Residue edits in a nanobody designed against a GCN5-related N-acetyltransferase

The target was a GCN5-related N-acetyltransferase from Rhodomicrobium.

Target sequence: MTASPHGPFENLRHDLGDALILRPLKPEHAKALGAAMAEIPPWSVVNWSAPSIAASLQREVPALKRFEVLQDGRLAGIVAIQNPFLHGPYLQLFCVLPEFQGRGLGHRLLQWMEDEAHKGGARQLWLCVSTFNTRAEALYRRFGFEQAGLFDKLAIDESDEIFMRKRLF

Starting nanobody, numbered sequentially rather than by an antibody scheme: QVKLEESGGGLVQAGGSLRLSCAASGRTKRIFEMGWFRQTPGKERELVAAILLKVDFTHYADSVKGRFTISRDNAKSTVYLQMNSLKPEDTAVYYCAAERHIFGLDYWGPGTQVTVSS

Here is the predicted structure of the unmutated complex.
Amino acid sequence: MTASPHGPFENLRHDLGDALILRPLKPEHAKALGAAMAEIPPWSVVNWSAPSIAASLQREVPALKRFEVLQDGRLAGIVAIQNPFLHGPYLQLFCVLPEFQGRGLGHRLLQWMEDEAHKGGARQLWLCVSTFNTRAEALYRRFGFEQAGLFDKLAIDESDEIFMRKRLF
Amino acid sequence: QVKLEESGGGLVQAGGSLRLSCAASGRTKRIFEMGWFRQTPGKERELVAAILLKVDFTHYADSVKGRFTISRDNAKSTVYLQMNSLKPEDTAVYYCAAERHIFGLDYWGPGTQVTVSS
């Protein structure tokens, strides 16, 4: 197995085994993802509408790469990576759709992010998690993320965002 | 909802300095990150410097470390880029950008030209 012929997060297809594939987000999937995400924390709690989420997913943003997640050929989620960020990539968006939850996909996707980051020589991984999103926070802590900071009331007045880092060394 | 406006660009000789300003107006309270990108014709915008507003973390492209400094004025939602020891290769349109947490870099200014002559 040789290294990727492209830089980190640049492959048009990432095959993670067991029929788990990541590829660049197709614009036509943004509406369906927006509708599904609007019903899931944190988006449901911060009350961002399905059309607003869909519009955001279609916007081109420099340094941000969005990947749709496919399990057995079916749309299972989305991951977005901002790179570069503070000496390592930032997990900007991370969603496993409800019917695909509870299968360990979250851990496998975080491992993919780390493997790509390591390929690029990154020193750490970054993300934020809302304080109300205890399931996601638990996953991140089990994967080795630790609190590096706190953004009070960043998304809504009723909660904070925990700024988390995993050092790769 | 957020509007960004850059100022301070212009023509300068190599070795000189410029200070760019980016004023944010509108709904600025939830901005996670502000920063500067630059673009030359035919190339993609590249990161120059960024600052995370609530925790004061800063980061820089390797090509500008030690020469450029990003800073902020929280009272006015204004971010500055102090550019010292300018080189001809720093010539570009400089764009201010701002990000709200969930949607990435959501807002961009119209850009300001920086030209560094030999």
């Amino acid at each position: 197995m040789t290294a990727s012929p492209h830089g980190p997060f640049e492959n048009l297809r990432h095959d993670l085994g067991d029929a788990l594939i990541l590829r660049p987000l197709k614009p036509e999937h943004a509406k369906a993802l927006g509708a599904a995400m609007a019903e899931i924390p944190p988006w449901s709690v911060v009350n961002w509408s399905a059309p607003s989420i869909a519009a955001s997913l279609q916007r081109e943003v420099p340094a941000l790469k969005r990947f749709e997640v496919l399990q057995d050929g079916r749309l299972a989620g989305i991951v977005a990576i901002q790179n570069p960020f503070l000496h390592g990539p930032y997990l900007q968006l991370f969603c496993v759709l409800p019917e695909f939850q509870g299968r360990g996909l979250g851990h496998r996707l975080l491992q993919w992010m780390e493997d790509e980051a390591h390929k690029g020589g990154a020193r750490q991984l970054w993300l934020c998690v809302s304080t109300f999103n205890t399931r996601a926070e638990a996953l991140y802590r089990r994967f080795g993320f630790e609190q590096a900071g706190l953004f009070d009331k960043l998304a809504i007045d009723e909660s904070d965002e925990i700024f988390m880092r995993k050092r790769l060394f | 909802q957020v509007k960004l406006e850059e100022s301070g660009g212009g023509l300068v000789q190599a070795g000189g300095s410029l200070r760019l300003s980016c004023a944010a107006s509108g709904r600025t309270k939830r901005i996670f990150e502000m920063g500067w990108f630059r673009q030359t014709p035919g190339k993609e915008r590249e990161l120059v410097a960024a600052i995370l507003l609530k925790v004061d973390f800063t980061h820089y492209a390797d090509s500008v470390k030690g020469r450029f400094t990003i800073s902020r004025d929280n009272a006015k939602s204004t971010v500055y880029l102090q550019m010292n020891s300018l080189k001809p290769e720093d010539t570009a349109v400089y764009y201010c950008a701002a990000e709200r947490h969930i949607f990435g870099l959501d807002y961009w200014g119209p850009g300001t030209q920086v030209t560094v002559s030999s």

Every structure and binding outcome described here came from computation rather than experiment.

Step 1. His101→Arg, in the binder's CDR3, appeared detrimental to predicted binding. The histidine had rested against target Cys128, Leu154 and Glu161, hydrogen bonding to the glutamate. Arginine can pair with such an acid, but the variant could not be placed reliably on the target, so the loss went unexplained. The starting sequence remained the working design.

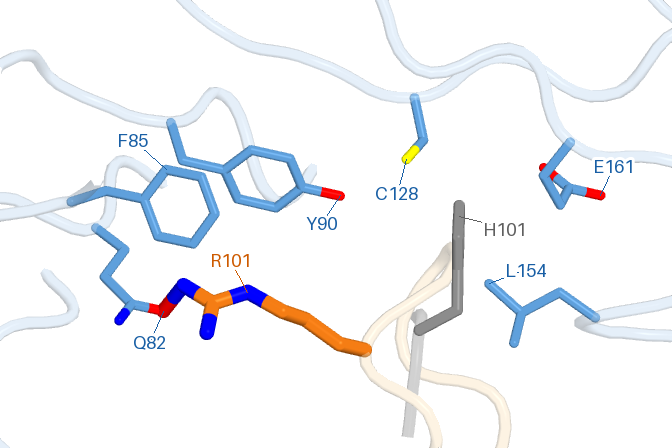
His101→Arg near target Cys128, Leu154 and Glu161, with the old side chain gray, the new one orange and target residues blue. Each close-up shows one of several predicted models, with close polar atoms joined by dashes; the text counts only contacts that most of the models share.

Step 2. The computed verdict on Glu33→Thr in CDR1 together with Phe103→Ile in CDR3 was reduced binding. Binder Glu33 had hydrogen bonded to target Gln82, and the Phe103 ring had lain against target Trp48. The variant's position was uncertain, and neither edit could be blamed alone. Both were dropped.

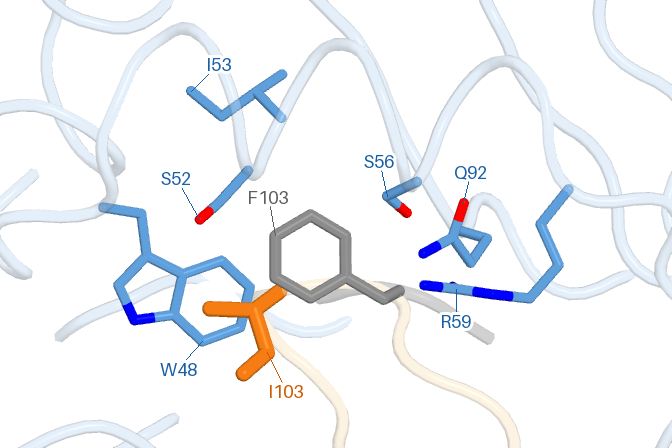
Phe103→Ile, overlaid on the working design's pose, near target Trp48, Ile53 and Ser56.

Step 3. The Ile102→Phe variant was predicted to bind more strongly than the working design, and replaced it. At this CDR3 position, isoleucine had contacted target Trp48. Phenylalanine reached the target's helical Pro42 and Val46 and its loop residue Ala155, while its backbone hydrogen bonded to target Gln92. The larger ring probably filled this nonpolar space more completely.

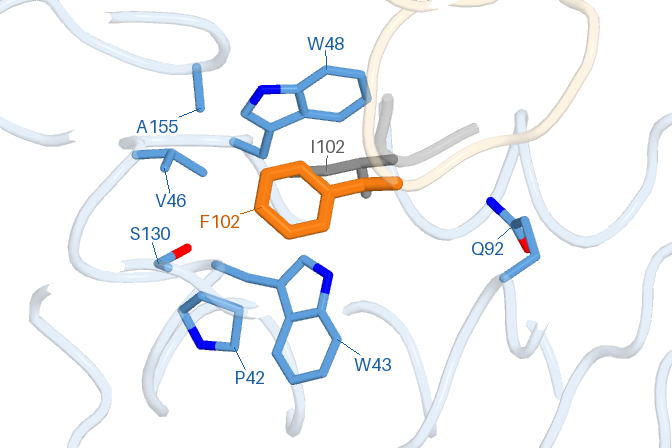
Ile102→Phe among target Pro42, Val46, Trp48, Gln92 and Ala155.

Step 4. Glu33→Asp appeared highly detrimental to modelled binding and was discarded. In the working design, Glu33 only grazed target Gln82 and Phe85. Aspartate kept the charge on a chain one carbon shorter, yet gave no dependable complex. The faint original contacts did not explain so large a loss.

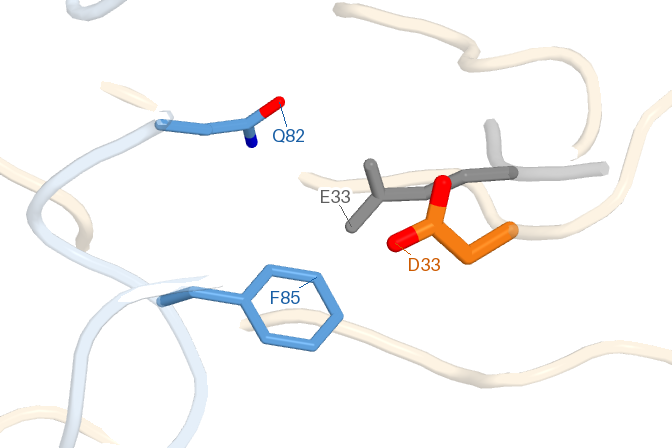
Glu33→Asp beside target Gln82 and Phe85.

Step 5. The verdict on Phe32→Ile, in CDR1, was greatly reduced predicted binding. The ring had occupied a hydrophobic patch formed by target Phe85, Tyr90, Cys128, Phe151 and Leu154. The variant's contacts could not be established, but a smaller, branched side chain plausibly failed to span this partly aromatic surface. Phe32 stayed.

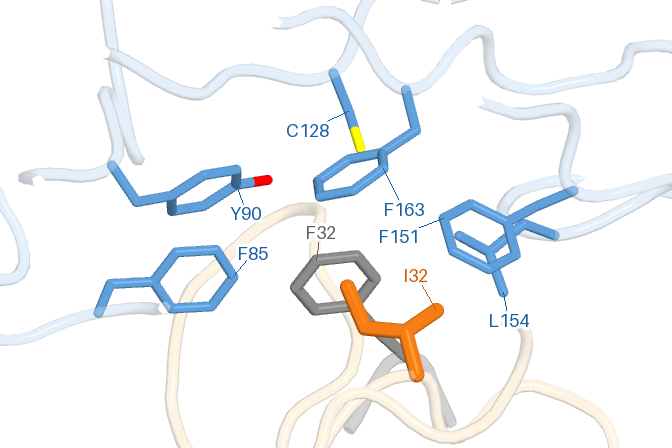
Phe32→Ile among target Phe85, Tyr90, Cys128, Phe151 and Leu154.

Step 6. The Phe103→Val variant was about equal to the working design in computed binding and was not adopted. Phenylalanine had touched target Trp48 and Ser56, whereas valine retained only Trp48. In this background, a small hydrophobic group against the tryptophan seemed sufficient.

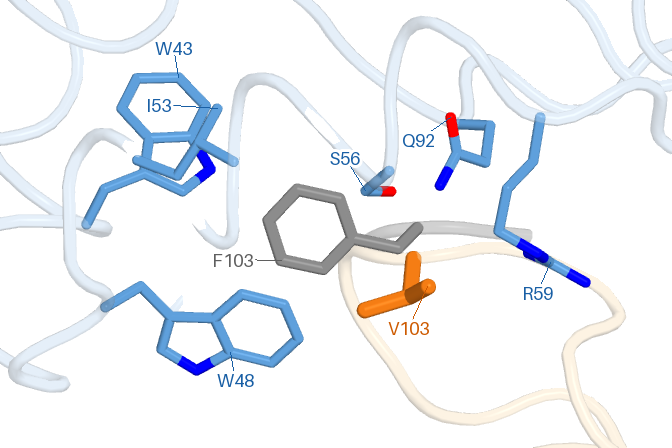
Phe103→Val near target Trp48 and Ser56.

Step 7. Arg30→Ala, in CDR1, appeared very harmful to predicted binding and was rejected. Arginine had gripped a target loop through a salt bridge to Asp157, a hydrogen bond to the Lys153 backbone and packing against Ala155 and Ile156. Alanine has neither the charge nor the reach for that role, which may be why no clear binding arrangement emerged.

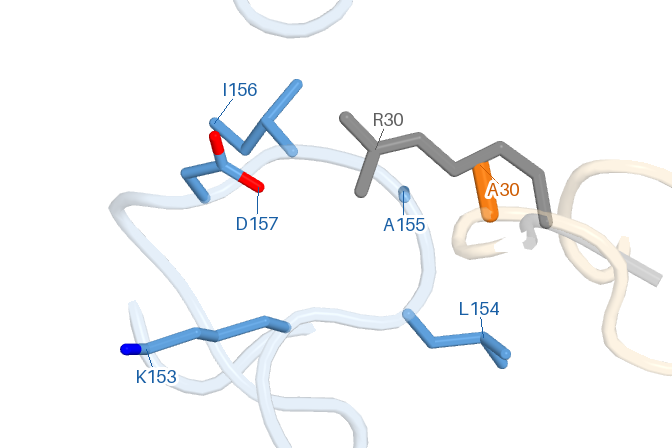
Arg30→Ala beside the target loop from Lys153 to Asp157.

Step 8. The computed verdict on His101→Arg, now tried alongside binder Phe102, was improved binding, and the edit was kept. Arginine preserved the packing against target Cys128, Leu154 and Glu161, and formed a salt bridge with Glu161 where histidine had made a hydrogen bond. It also reached target Ala155 and hydrogen bonded to the Cys128 backbone, while binder Glu33 regained its bond to target Gln82. The same edit had fared worse in step 1, so Phe102 may have positioned CDR3 to let the longer, charged side chain fit.

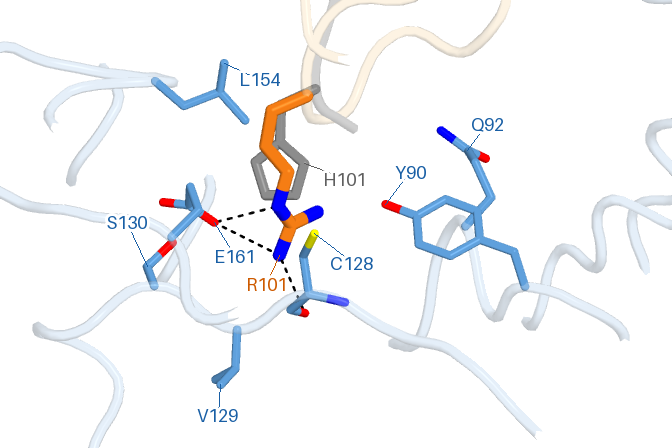
His101→Arg near target Cys128, Ser130, Leu154 and Glu161.

Step 9. The variant carrying Phe57→Met in CDR2 and Asp106→Gln in CDR3 was a weaker predicted binder than the working design. Methionine kept the ring's contacts with target Leu86 and Phe163 but lost Trp126. Asp106 had only brushed target Arg59, while glutamine lay against target Val61. The backbone bond from binder Phe102 to target Gln92 also disappeared. The effects of the edits could not be separated, and neither was retained.

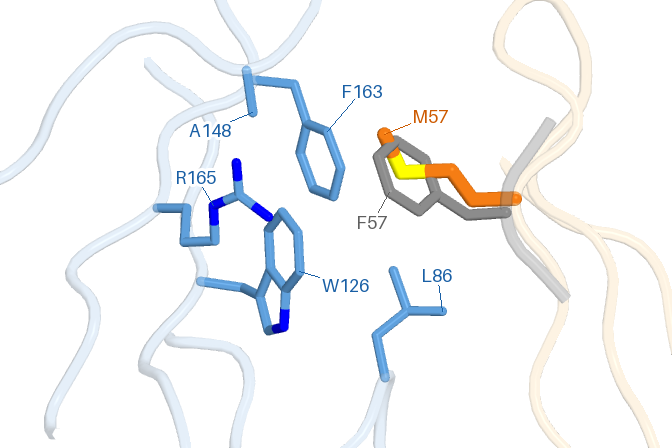
Phe57→Met near target Leu86, Trp126 and Phe163.

Step 10. Glu99→Met, in CDR3, appeared inconsequential for modelled binding. Glutamate had made marginal contact with target Gln82, Tyr90 and Gln92, and methionine settled more closely against Gln82 and Tyr90. Extra nonpolar packing apparently offered little at this fairly polar spot, and Glu99 remained.

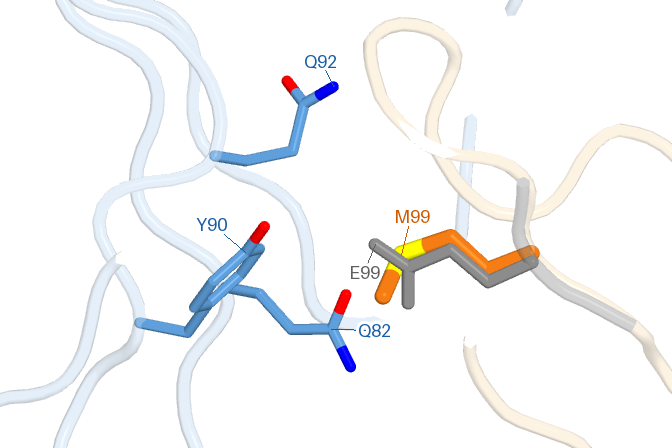
Glu99→Met beside target Gln82, Tyr90 and Gln92.

Step 11. The verdict on Arg30→Trp was sharply reduced predicted binding, and the edit was dropped. No trustworthy placement was found for the variant. Tryptophan offers ample packing surface but cannot replace the salt bridge to target Asp157. Taken with the alanine result, this suggested that the target loop favored a flexible, positively charged partner over bulk alone.

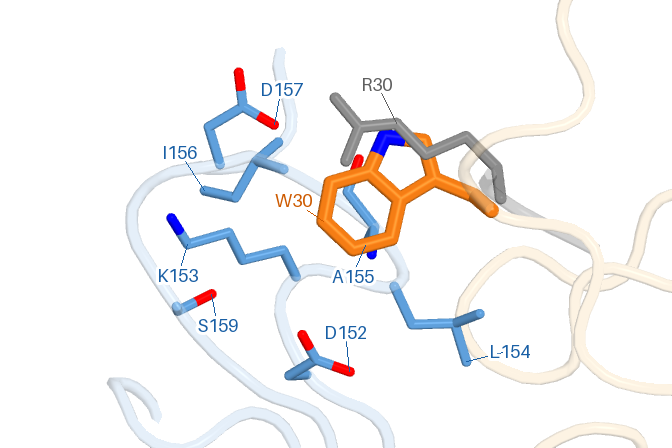
Arg30→Trp, overlaid on the working design's pose, near target Lys153, Ile156 and Asp157.

Step 12. The variant combining Arg30→Trp with Phe102→Ile was computed to be a far weaker binder, and was set aside. It removed both the arginine paired with target Asp157 and the ring that now contacted target Pro42, Val46, Trp48 and Ala155. Its own contacts were unresolved. Because Arg30→Trp alone had been very damaging, the cost of restoring isoleucine could not be judged.

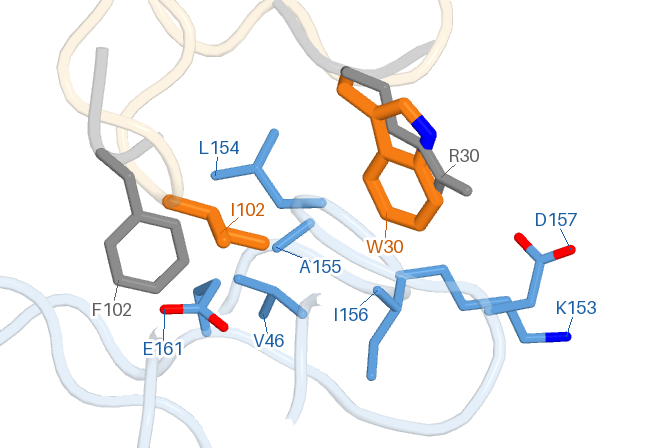
Arg30→Trp and Phe102→Ile, overlaid on the working design's pose, near target Val46, Ala155 and Asp157.

Step 13. Leu105→Pro, in CDR3, appeared to make little difference to predicted binding and was not carried forward. Both residues leaned on target Val61, and the proline backbone added a hydrogen bond to target Arg59. The position seemed to tolerate a more rigid residue, although the added bond brought no evident gain.

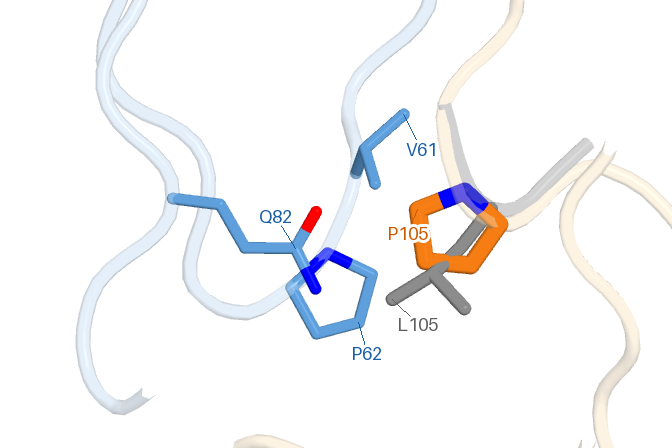
Leu105→Pro near target Val61, Pro62 and Gln82.

Step 14. The modelled verdict on Phe57→Ile was reduced binding, so phenylalanine stayed. Isoleucine held on to target Leu86 but lost Trp126 and Phe163, and binder Leu52 parted from target Phe151. As methionine had also missed Trp126, a broad aromatic ring seemed best suited to covering these target strand residues.

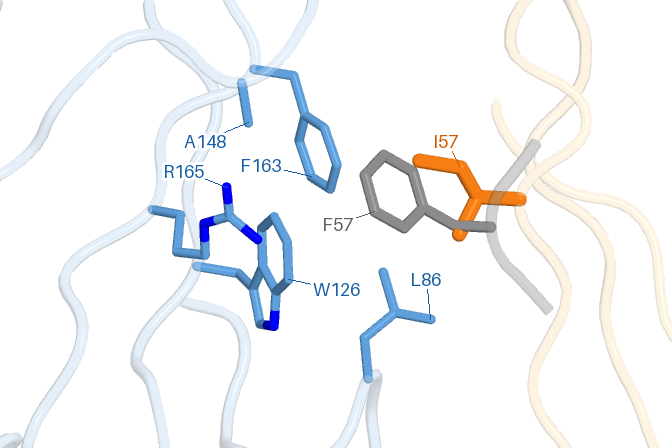
Phe57→Ile near target Leu86, Trp126 and Phe163.

Step 15. The variant with Phe103→Met and Gly104→Glu, both in CDR3, was a much weaker predicted binder than the working design and was discarded. Methionine preserved the contact with target Trp48. Where glycine had scarcely met target Gln92, glutamate formed salt bridges to target Arg59 and Arg66, hydrogen bonded to Ser56 and pressed against Val61, Leu64 and Gln92. Binder Arg30 and His59 gained contacts too, but Phe102 lost its backbone bond to target Gln92. The many gains left the result hard to explain; replacing glycine may have strained the loop, though neither edit was tested alone.

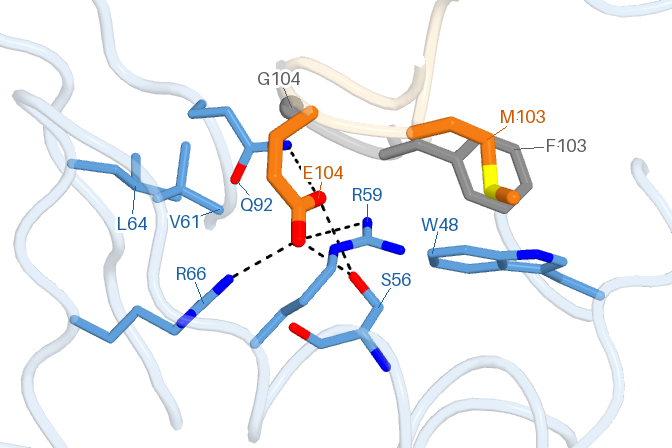
Phe103→Met and Gly104→Glu among target Trp48, Ser56, Arg59, Arg66 and Gln92.

Step 16. Glu33→Ala together with Leu105→Tyr appeared highly beneficial to predicted binding, and both entered the working design. Alanine gave up the hydrogen bond to target Gln82 and made no lasting contact. Tyrosine only skimmed target Arg59, Val61 and Gln82, whereas leucine had rested on Val61. New packing arose elsewhere, between binder Leu47 and target Pro84, and between binder Val55 and target Gly149 and Phe163. The edited residues' own contacts did not explain the gain. The nanobody may have seated itself better overall, but neither edit could be credited separately.

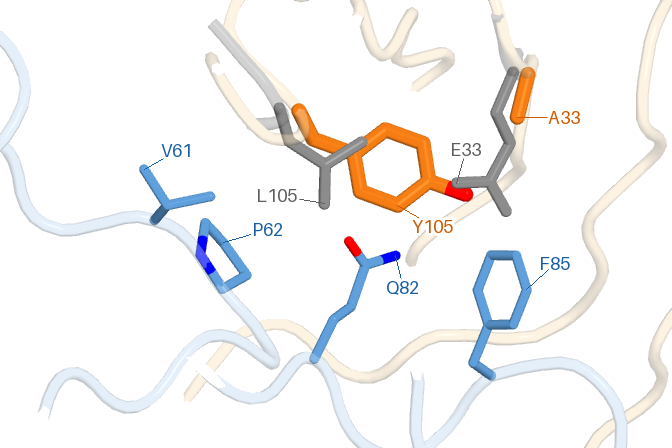
Glu33→Ala and Leu105→Tyr near target Val61, Pro62, Gln82 and Phe85.

The best design overall carried Glu33→Ala, His101→Arg, Ile102→Phe and Leu105→Tyr. Its interface was modelled with confidence, and it was predicted to bind far better than the starting nanobody.

Final sequence: QVKLEESGGGLVQAGGSLRLSCAASGRTKRIFAMGWFRQTPGKERELVAAILLKVDFTHYADSVKGRFTISRDNAKSTVYLQMNSLKPEDTAVYYCAAERRFFGYDYWGPGTQVTVSS

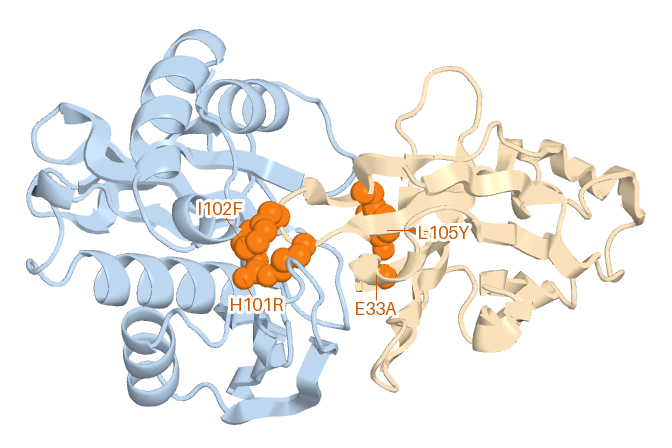
The whole final complex, with the target pale blue, the binder pale orange and side chains that differ from the start as orange spheres.

Against this target, the predictions favored aromatic packing supported by charge pairing. Binder Phe32 and Phe57 covered the hydrophobic surface around target Phe85, Trp126, Phe151 and Phe163, while binder Phe102 met target Pro42, Val46 and Trp48. Isoleucine was inferior at each of these positions. Arginine was preferred at binder position 30, facing target Asp157, and at position 101, facing target Glu161, although the latter helped only once Phe102 was present.

Binder positions 99, 103 and 105 were more forgiving, accepting methionine, valine and proline respectively, and alanine at 33 with tyrosine at 105 was strongly favored as a pair. The predictions argued against removing the positive charge at 30, placing aspartate at 33, or combining Met103 with Glu104 despite the added contacts. They favored keeping the Phe102 backbone bonded to target Gln92 and leaving the binder's aromatic and arginine anchors intact.